# Tuning a minibinder against NosL

The target is the nitrous oxide reductase accessory protein NosL from Rhodocyclales: MLEGGIAVAAERVPVEVGKEIRCPVCGMYPAQYPTWRAQLIFKDNQARVFDSPVDLFRFLLAMPMFDKGHSAEEVDAVFVTDFLKRNWIDGRKAFFVAGSDAKGPMRDANLPAFAERDAATAFAADRGGRVVGFSEVTRDLLRSLGGGTHHHH

The starting design is a 68-residue minibinder: QEEDYGGYSEKEMKEFMEKELEKIEENFEESGYTLDDLDFQEEIMLRLFPKYRKRIRRFFRRLRRRLQ

Predicted structure:
Amino acid sequence: MLEGGIAVAAERVPVEVGKEIRCPVCGMYPAQYPTWRAQLIFKDNQARVFDSPVDLFRFLLAMPMFDKGHSAEEVDAVFVTDFLKRNWIDGRKAFFVAGSDAKGPMRDANLPAFAERDAATAFAADRGGRVVGFSEVTRDLLRSLGGGTHHHH
Amino acid sequence: QEEDYGGYSEKEMKEFMEKELEKIEENFEESGYTLDDLDFQEEIMLRLFPKYRKRIRRFFRRLRRRLQ
């Protein structure tokens, strides 16, 4: 009669990143980028894996462009990789450094992620940029990445 | 030479880019986009595929005309 009798809203766990999985944003292989990769899991149990946080956020902020079968409200879990520890962490609770000199898999400005604010702050002090949370990564923030075209003294 | 995207060939890159443009157009037809949506999507495509800048800009110019 009842299957799986546990009605617990259990926390999602990150999926395995197979070597053949491709980022839906840029087409690269996230398995090759163990310090950068990210993922999300929809409420229907489908997952998408990204080679970097920037591509995760591009997907989230322009989802109809990449996945017309889902909406951002259907995203159940987000995982990113802690840049130094290289383990999966909850992307919604992560701290990102915007504007550092770190280059992502596309050799572009990106968003190194950290589980702890102190680690992100230390990284920003060392490599440049500022610490932002998940909800602060907007379209305007993404547009600003790598935008050193305006020099101000 | 073939290491621009971890061994991703130029042919594979072009095919991926063209499939993304096709999805954008299909979603545009079904849902409609704002100008900000098209501006953001264009910037994403230009950053991902700078080699195909003219193709991408022509595509988005065509879609913007259809919003008017």

The site on NosL includes a loop from Arg22 to Tyr29, a largely hydrophobic helical patch from Leu61 to Phe66, and positive charges at Arg58, Lys68, Arg139 and Arg143. The binder meets it with two helices and nearby loops. Every structure and binding outcome here is a computer prediction, not a measurement.

Each mutant is built on and compared with the current lead, initially the starting design. Changes always refer to binder residues.

## 1. What does Gly6Leu/Phe40Tyr do?

Loop residue Gly6 grazes target Met28, Gln32 and Tyr33. Phe40, on helix 2, nestles among target Leu61, Ala62, Arg139, Leu142 and Arg143.

Result: Predicted affinity decreases sharply, and no reliable complex emerges. A hydroxyl may suit the greasy pocket poorly, or the loop may need glycine's flexibility.

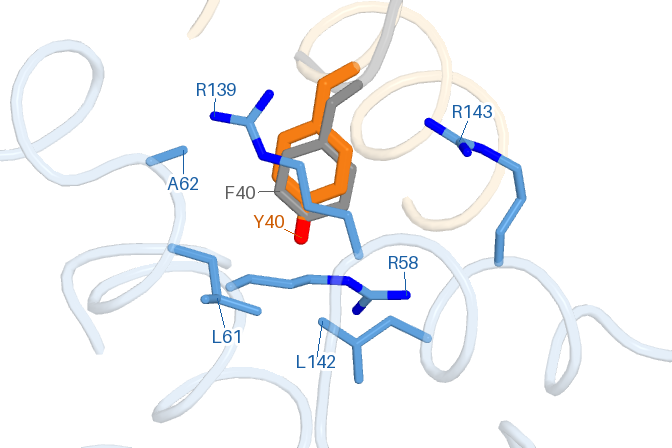
Phe40Tyr near target Leu61, Ala62 and Leu142, with the old side chain gray, the new one orange and target residues blue. The close-ups each come from a single predicted structure, whose polar contacts are dashed; the description keeps to bonds found in a majority of the models.

## 2. How does Glu30Asp/Phe40Met/Met45Ile fare?

Glu30, on helix 1, forms a salt bridge with target Lys68. On helix 2, Phe40 fills its pocket and Met45 rests on target Met65.

Result: The mutant underperforms badly in silico. The shorter Asp30 loses the bridge, Met40 keeps only target Arg139 and Arg143, and Ile45 leaves Met65. Lost hydrophobic packing is a likely cause.

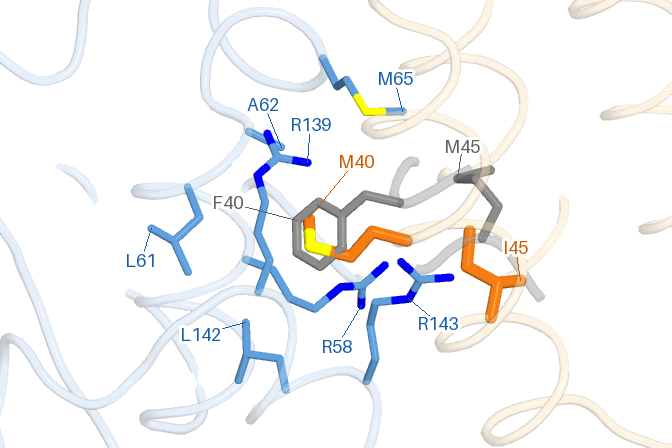
Phe40Met and Met45Ile beside target Leu61, Ala62 and Met65.

## 3. What about Ile24Met/Phe40Arg?

Ile24, on helix 1, leans on target Met65, while the Phe40 ring lies against target leucines and arginines.

Result: This pair is expected to reduce affinity greatly, and the model cannot place the binder with confidence. Arginine would bring positive charge into a pocket already rimmed with it, though Met24 may also contribute.

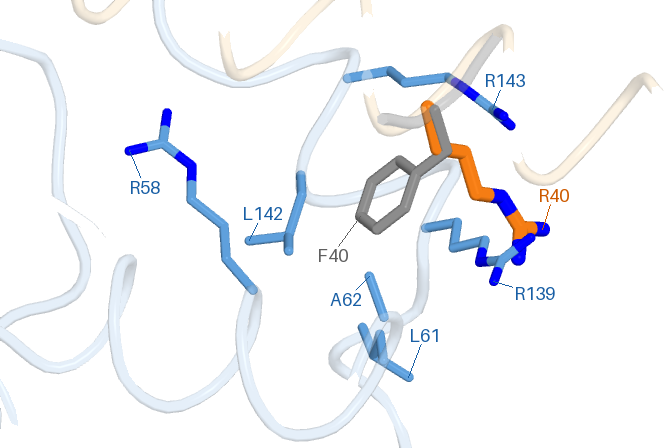
Phe40Arg overlaid on the lead's pose, near target Arg58, Arg139 and Arg143.

## 4. What follows from Lys23Glu/Glu26Asp/Met45Phe?

On helix 1, Lys23 brushes target Met65 and Phe66, and Glu26 has no lasting partner. Met45 lies against target Met65.

Result: Predicted affinity decreases. None of the new side chains holds a contact, and binder Asn27 loses its hydrogen bond to target Pro64. A looser grip around Met65 may be responsible.

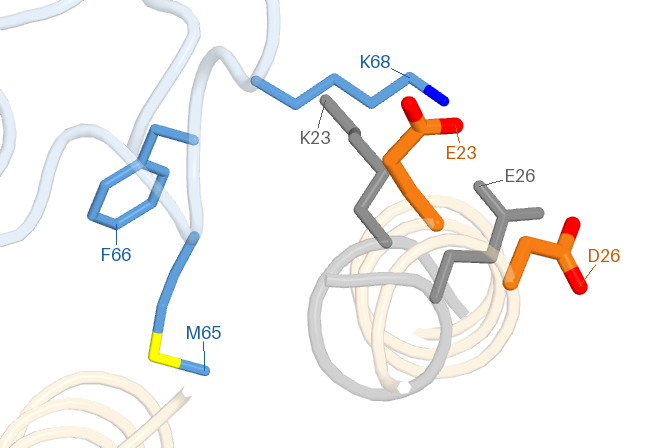
Lys23Glu and Glu26Asp near target Met65, Phe66 and Lys68.

## 5. How does Glu26Ile/Asp36Tyr compare?

Glu26 makes no consistent contact, while Asp36, on helix 2, pairs with target Arg139 and Arg143.

Result: The changes are predicted to impair binding severely, leaving no trustworthy pose. Tyrosine cannot replace aspartate's charge, which makes the lost salt bridges the likelier explanation.

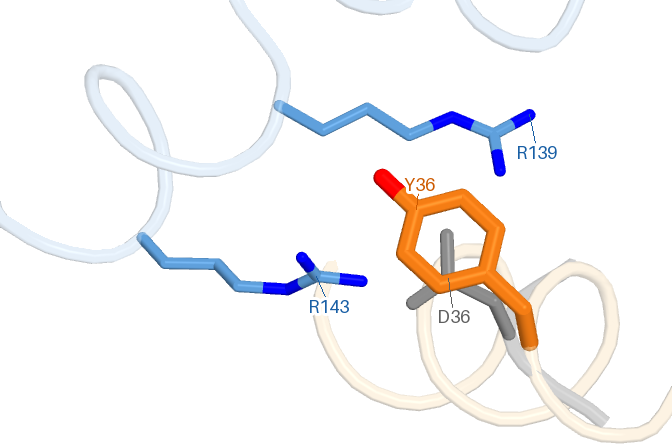
Asp36Tyr overlaid on the lead's pose, beside target Arg139 and Arg143.

## 6. What happens with Phe40Met/Met45Ala?

Both sit on helix 2, Phe40 reaching target Leu61 and Leu142, and Met45 touching target Met65.

Result: In silico, the mutant underperforms by a wide margin. The binder shifts, Met40 moves to target Arg58, Ala62, Met65 and Phe66, and Ala45 has no stable contact. A flexible methionine may hold the helix in place less well than a ring.

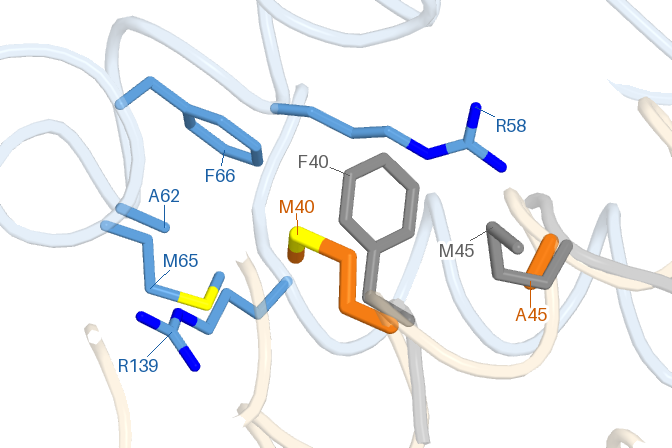
Phe40Met and Met45Ala near target Ala62, Met65 and Phe66, with the lead overlaid on the new pose.

## 7. What does Asn27Tyr/Tyr33Phe/Glu43Ile bring?

Asn27, on helix 1, hydrogen-bonds to the target's Pro64 backbone and touches Lys68. The binder's loop residue Tyr33 covers Pro64, and Glu43, on helix 2, meets target Arg143.

Result: The combination is expected to reduce affinity. Tyr27 and Phe33 both reach target Met65, and Ile43 stays on Arg143. Losing the asparagine's hydrogen bond, or an acid beside arginine, may outweigh the new packing.

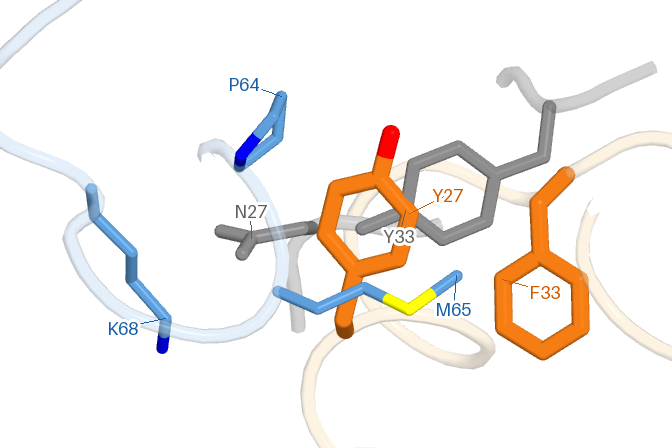
Asn27Tyr and Tyr33Phe around target Pro64, Met65 and Lys68.

## 8. Where does Tyr5Phe/Phe16His/Gln41Leu land?

Loop residue Tyr5 touches target Met28. Phe16, on helix 1, covers target Val25, Cys26 and Gly27, and Gln41, on helix 2, meets target Met65.

Result: Predicted affinity falls. Phe5 moves to target Met106 and Leu41 keeps Met65, but His16 loses hold of the target loop, perhaps because its ring is smaller and more polar.

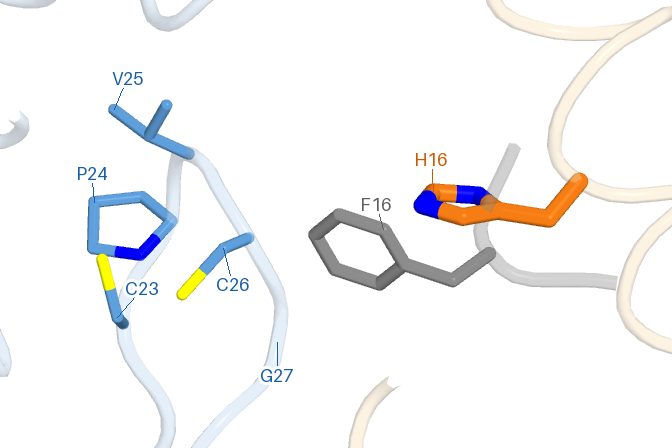
Phe16His beside target Val25, Cys26 and Gly27.

## 9. And Phe16Tyr/Glu30Lys/Arg47Ala?

Phe16 covers the target loop and Glu30 pairs with target Lys68. Arg47, on helix 2, hydrogen-bonds to the target backbone at Arg143 and Leu145, close to the like-charged Arg58.

Result: Predicted affinity is essentially unchanged, so the lead stays. Tyr16 keeps target Cys26 and Gly27 and hydrogen-bonds to the Val25 backbone, while Lys30 and Ala47 make only glancing contact. The new bond and reduced repulsion from Arg58 may offset the losses.

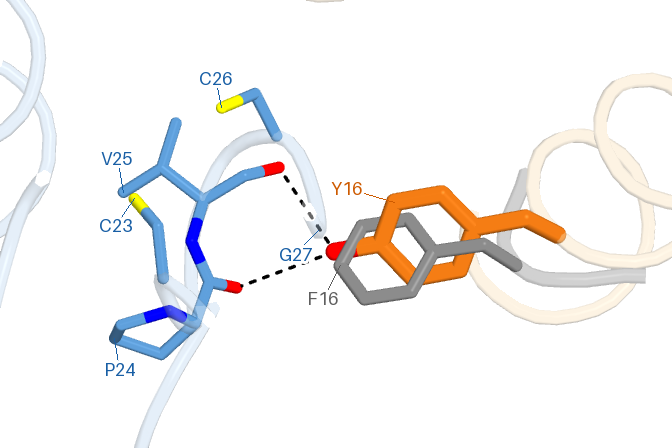
Phe16Tyr alongside the target loop from Cys23 to Gly27.

## 10. What is the effect of Asp36Glu/Phe40Asn?

Asp36 pairs with target Arg139 and Arg143, and Phe40 occupies the pocket one helical turn away.

Result: A steep decrease in affinity is predicted, with no dependable pose. Glutamate preserves the charge, so suspicion falls mainly on the small, polar asparagine.

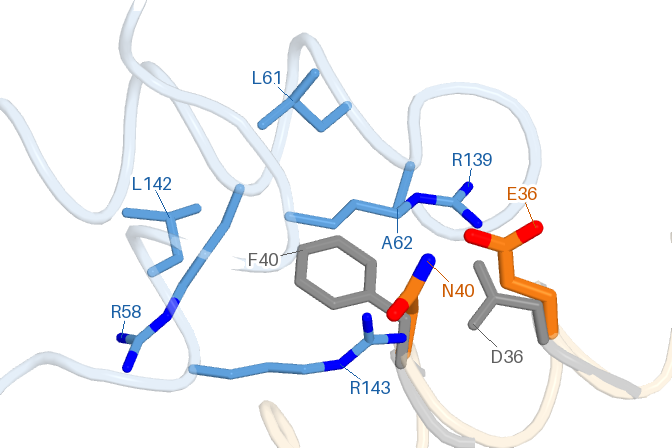
Asp36Glu and Phe40Asn overlaid on the lead's pose, near target Arg139, Leu142 and Arg143.

## 11. How does Glu20Val/Phe40Tyr perform?

Glu20, on helix 1, skims target Pro24, Val25 and Phe66. Phe40 sits against target Leu61 and Leu142.

Result: The pair is predicted to impair binding strongly. Val20 remains peripheral, and Tyr40 retains only target Ala62 and Arg139. Both tyrosine mutants at this position suggest that the pocket has little room for a hydroxyl.

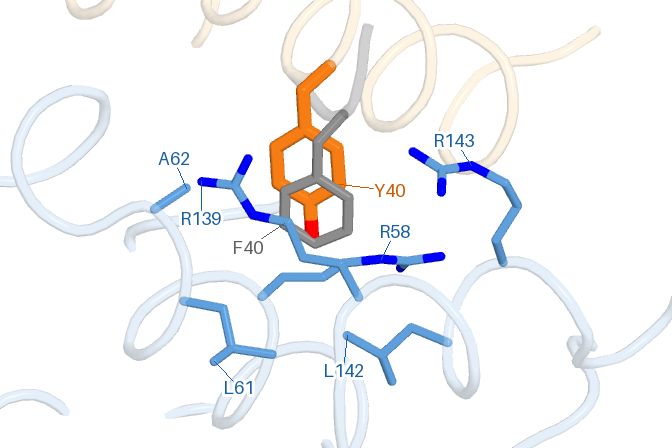
Phe40Tyr with target Leu61, Ala62, Arg139 and Leu142.

## 12. What comes of Asn27Met/Arg47Glu?

Asn27 hydrogen-bonds to the target backbone at Pro64, and Arg47 does so at Arg143 and Leu145.

Result: This mutant heavily underperforms in silico. Met27 merely rests on Pro64, and Glu47 forms no salt bridge with target Arg58. Since Ala47 was tolerated in mutant 9, the missing Asn27 bond may matter more.

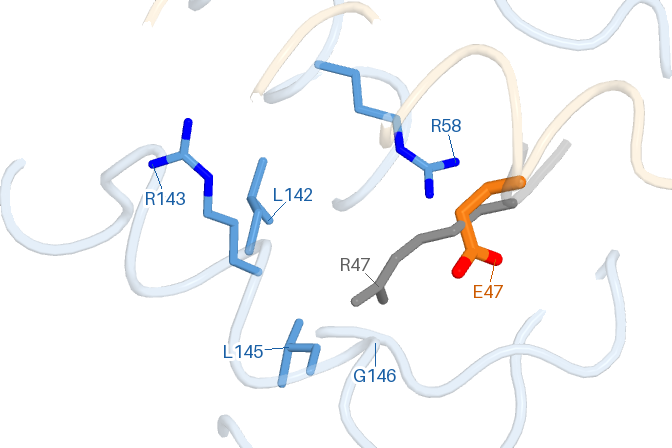
Arg47Glu near target Arg58, Arg143 and Leu145.

## 13. What does Glu26Trp/Leu48Met do?

Glu26 has no regular partner, and Leu48, on helix 2, lies against target Val25 and Cys26.

Result: Predicted affinity drops dramatically, and the binder's placement becomes uncertain. The contacts do not explain why. Both mutants with a hydrophobic residue at 26 fare poorly, but neither isolates it.

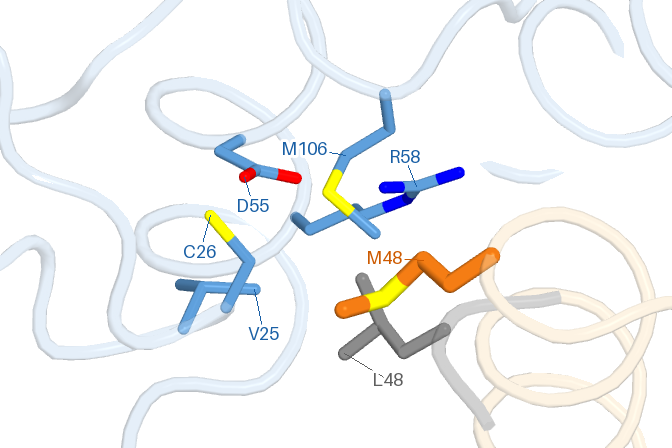
Leu48Met near target Val25, Cys26 and Met106.

## 14. How does Tyr8Gln/Gln41Ala compare?

Loop residue Tyr8 hydrogen-bonds to target Arg22 and lies against it and Gly27. Gln41 touches target Met65.

Result: The pair is expected to enhance affinity and becomes the current lead. Gln8 keeps the Arg22 bond, adds one to the Gly27 backbone and touches target Tyr29. Ala41 still meets Met65, and binder Lys23 now bonds to the target's Phe66 backbone. Glutamine's amide, both donor and acceptor, may suit the target loop, although either change could be responsible.

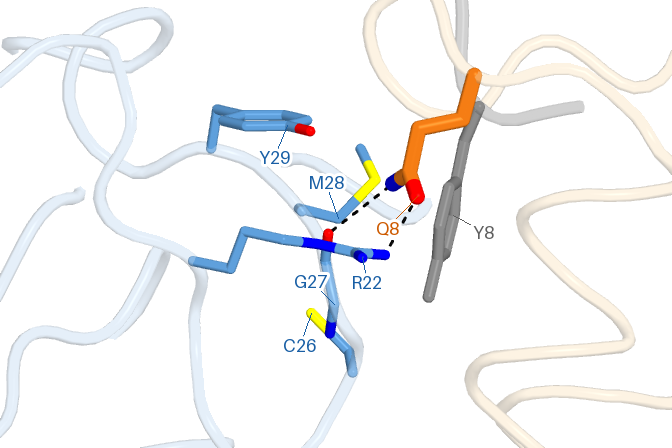
Tyr8Gln with target Arg22, Gly27 and Tyr29.

## 15. What about Tyr5Asp/Tyr33Asn/Phe40Ile?

In the new lead, binder Tyr5 touches target Met28 and Met106, binder Tyr33 rests on target Met65, and Phe40 still fills its pocket.

Result: Affinity is expected to decrease greatly. The binder shifts, Asp5 loses contact, and Gln8 loses its hydrogen bonds. Asn33 keeps Met65, but Ile40 reaches only target Ala62, suggesting that hydrophobicity without the right shape is insufficient.

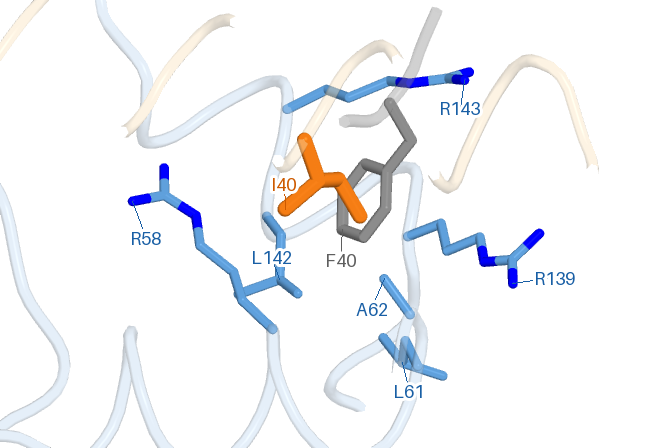
Phe40Ile among target Leu61, Ala62 and Leu142.

## 16. What happens with Leu46Asn/Arg47Ile?

Leu46, on helix 2, makes no persistent contact. Arg47 bonds to the target backbone at Arg143 and Leu145.

Result: The mutant underperforms in silico. Asn46 finds no partner and Ile47 only brushes target Arg58. The lost bonds may go uncompensated here, and asparagine may also destabilize the helix.

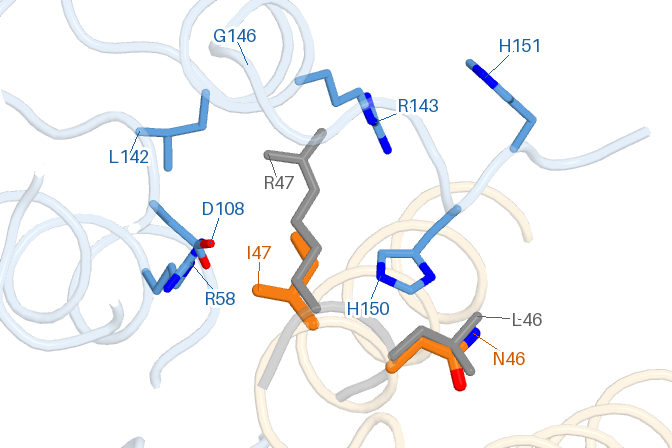
Leu46Asn and Arg47Ile near target Arg58, Leu142 and Arg143.

## 17. How does Glu20Asn/Ile24Val/Ile44Arg fare?

Glu20 skims the target loop, Ile24 leans on target Met65, and Ile44, on helix 2, sits against target Arg58 and Phe66.

Result: Predicted affinity decreases substantially. Asn20 stays peripheral and Val24 hardly reaches Met65. Arg44 gains salt bridges to target Asp55 and Asp108, but leaves Phe66 and crowds the like-charged Arg58, while binder Arg47 loses its backbone bonds. The new ion pairs apparently cannot repay these losses.

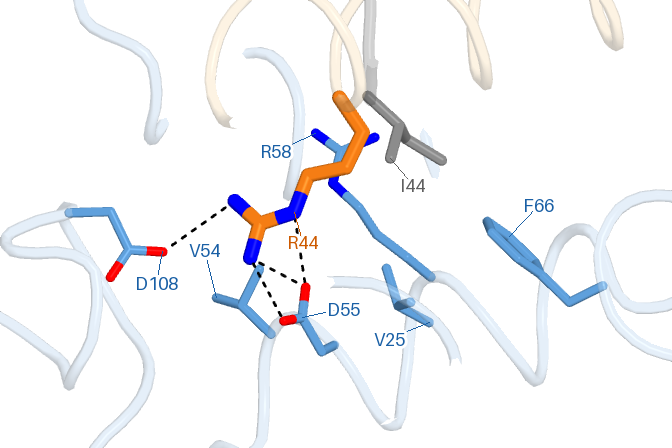
Ile44Arg among target Asp55, Arg58, Phe66 and Asp108.

## 18. What follows from Tyr33Phe/Ala41Phe/Leu48Ser?

Binder Tyr33 and Ala41 both touch target Met65. Leu48 contacts target Val25, Cys26 and Met106.

Result: These changes are predicted to improve binding and are carried forward. Phe33 settles on target Pro64, and Phe41 spans Ala62 and Met65. Ser48 keeps Cys26, which binder Phe49 now also reaches. Fuller coverage of the hydrophobic patch, and room freed by serine, are plausible reasons, but no single change can be credited.

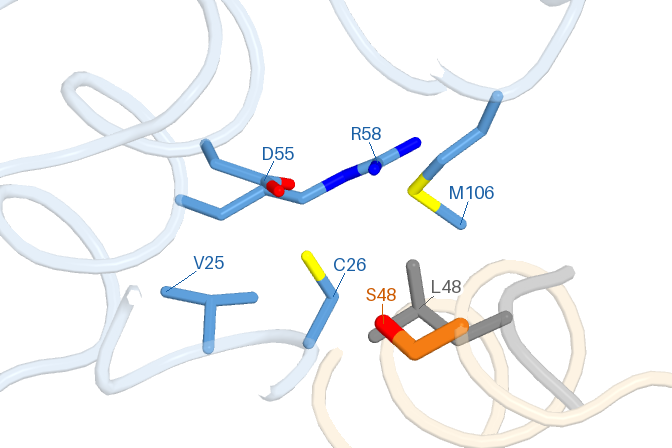
Leu48Ser near target Val25, Cys26 and Met106.

## What the predictions favor

The best design is mutant 18, which carries Tyr8Gln/Tyr33Phe/Gln41Phe/Leu48Ser relative to the start. It far outperforms that design in silico, with a confidently modelled interface.

Its sequence is: QEEDYGGQSEKEMKEFMEKELEKIEENFEESGFTLDDLDFFEEIMLRSFPKYRKRIRRFFRRLRRRLQ

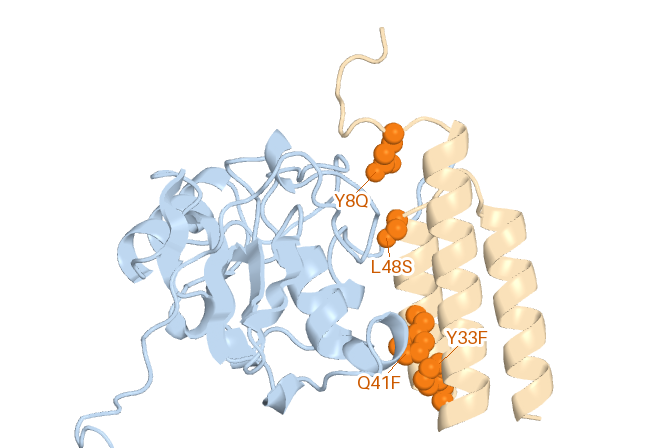
The final complex, with the target pale blue, the binder pale orange and side chains that differ from the start as orange spheres.

The predictions most consistently favor phenylalanine at binder position 40, against target Leu61, Ala62 and Leu142. Every mutant with tyrosine, methionine, arginine, asparagine or isoleucine there does far worse, though each carries other changes too. Nearby, they favor hydrophobic cover for target Pro64, Met65 and Phe66, supplied by binder Ile24, Phe33, Phe41, Ile44 and Met45.

Around that core, the preferred design has acids at 36 and 37 facing target Arg139 and Arg143, and Asn27 bonding to the Pro64 backbone. For the target loop around Cys26, the predictions favor phenylalanine or tyrosine at 16, glutamine at 8 and, alongside Phe33 and Phe41, serine at 48. Glu30 and Arg47 look more negotiable, at least when paired with Tyr16.

They argue against positive charge at 40 or 44, histidine at 16, giving up the acid at 36 or the amide at 27 and, more tentatively, hydrophobic residues at 26.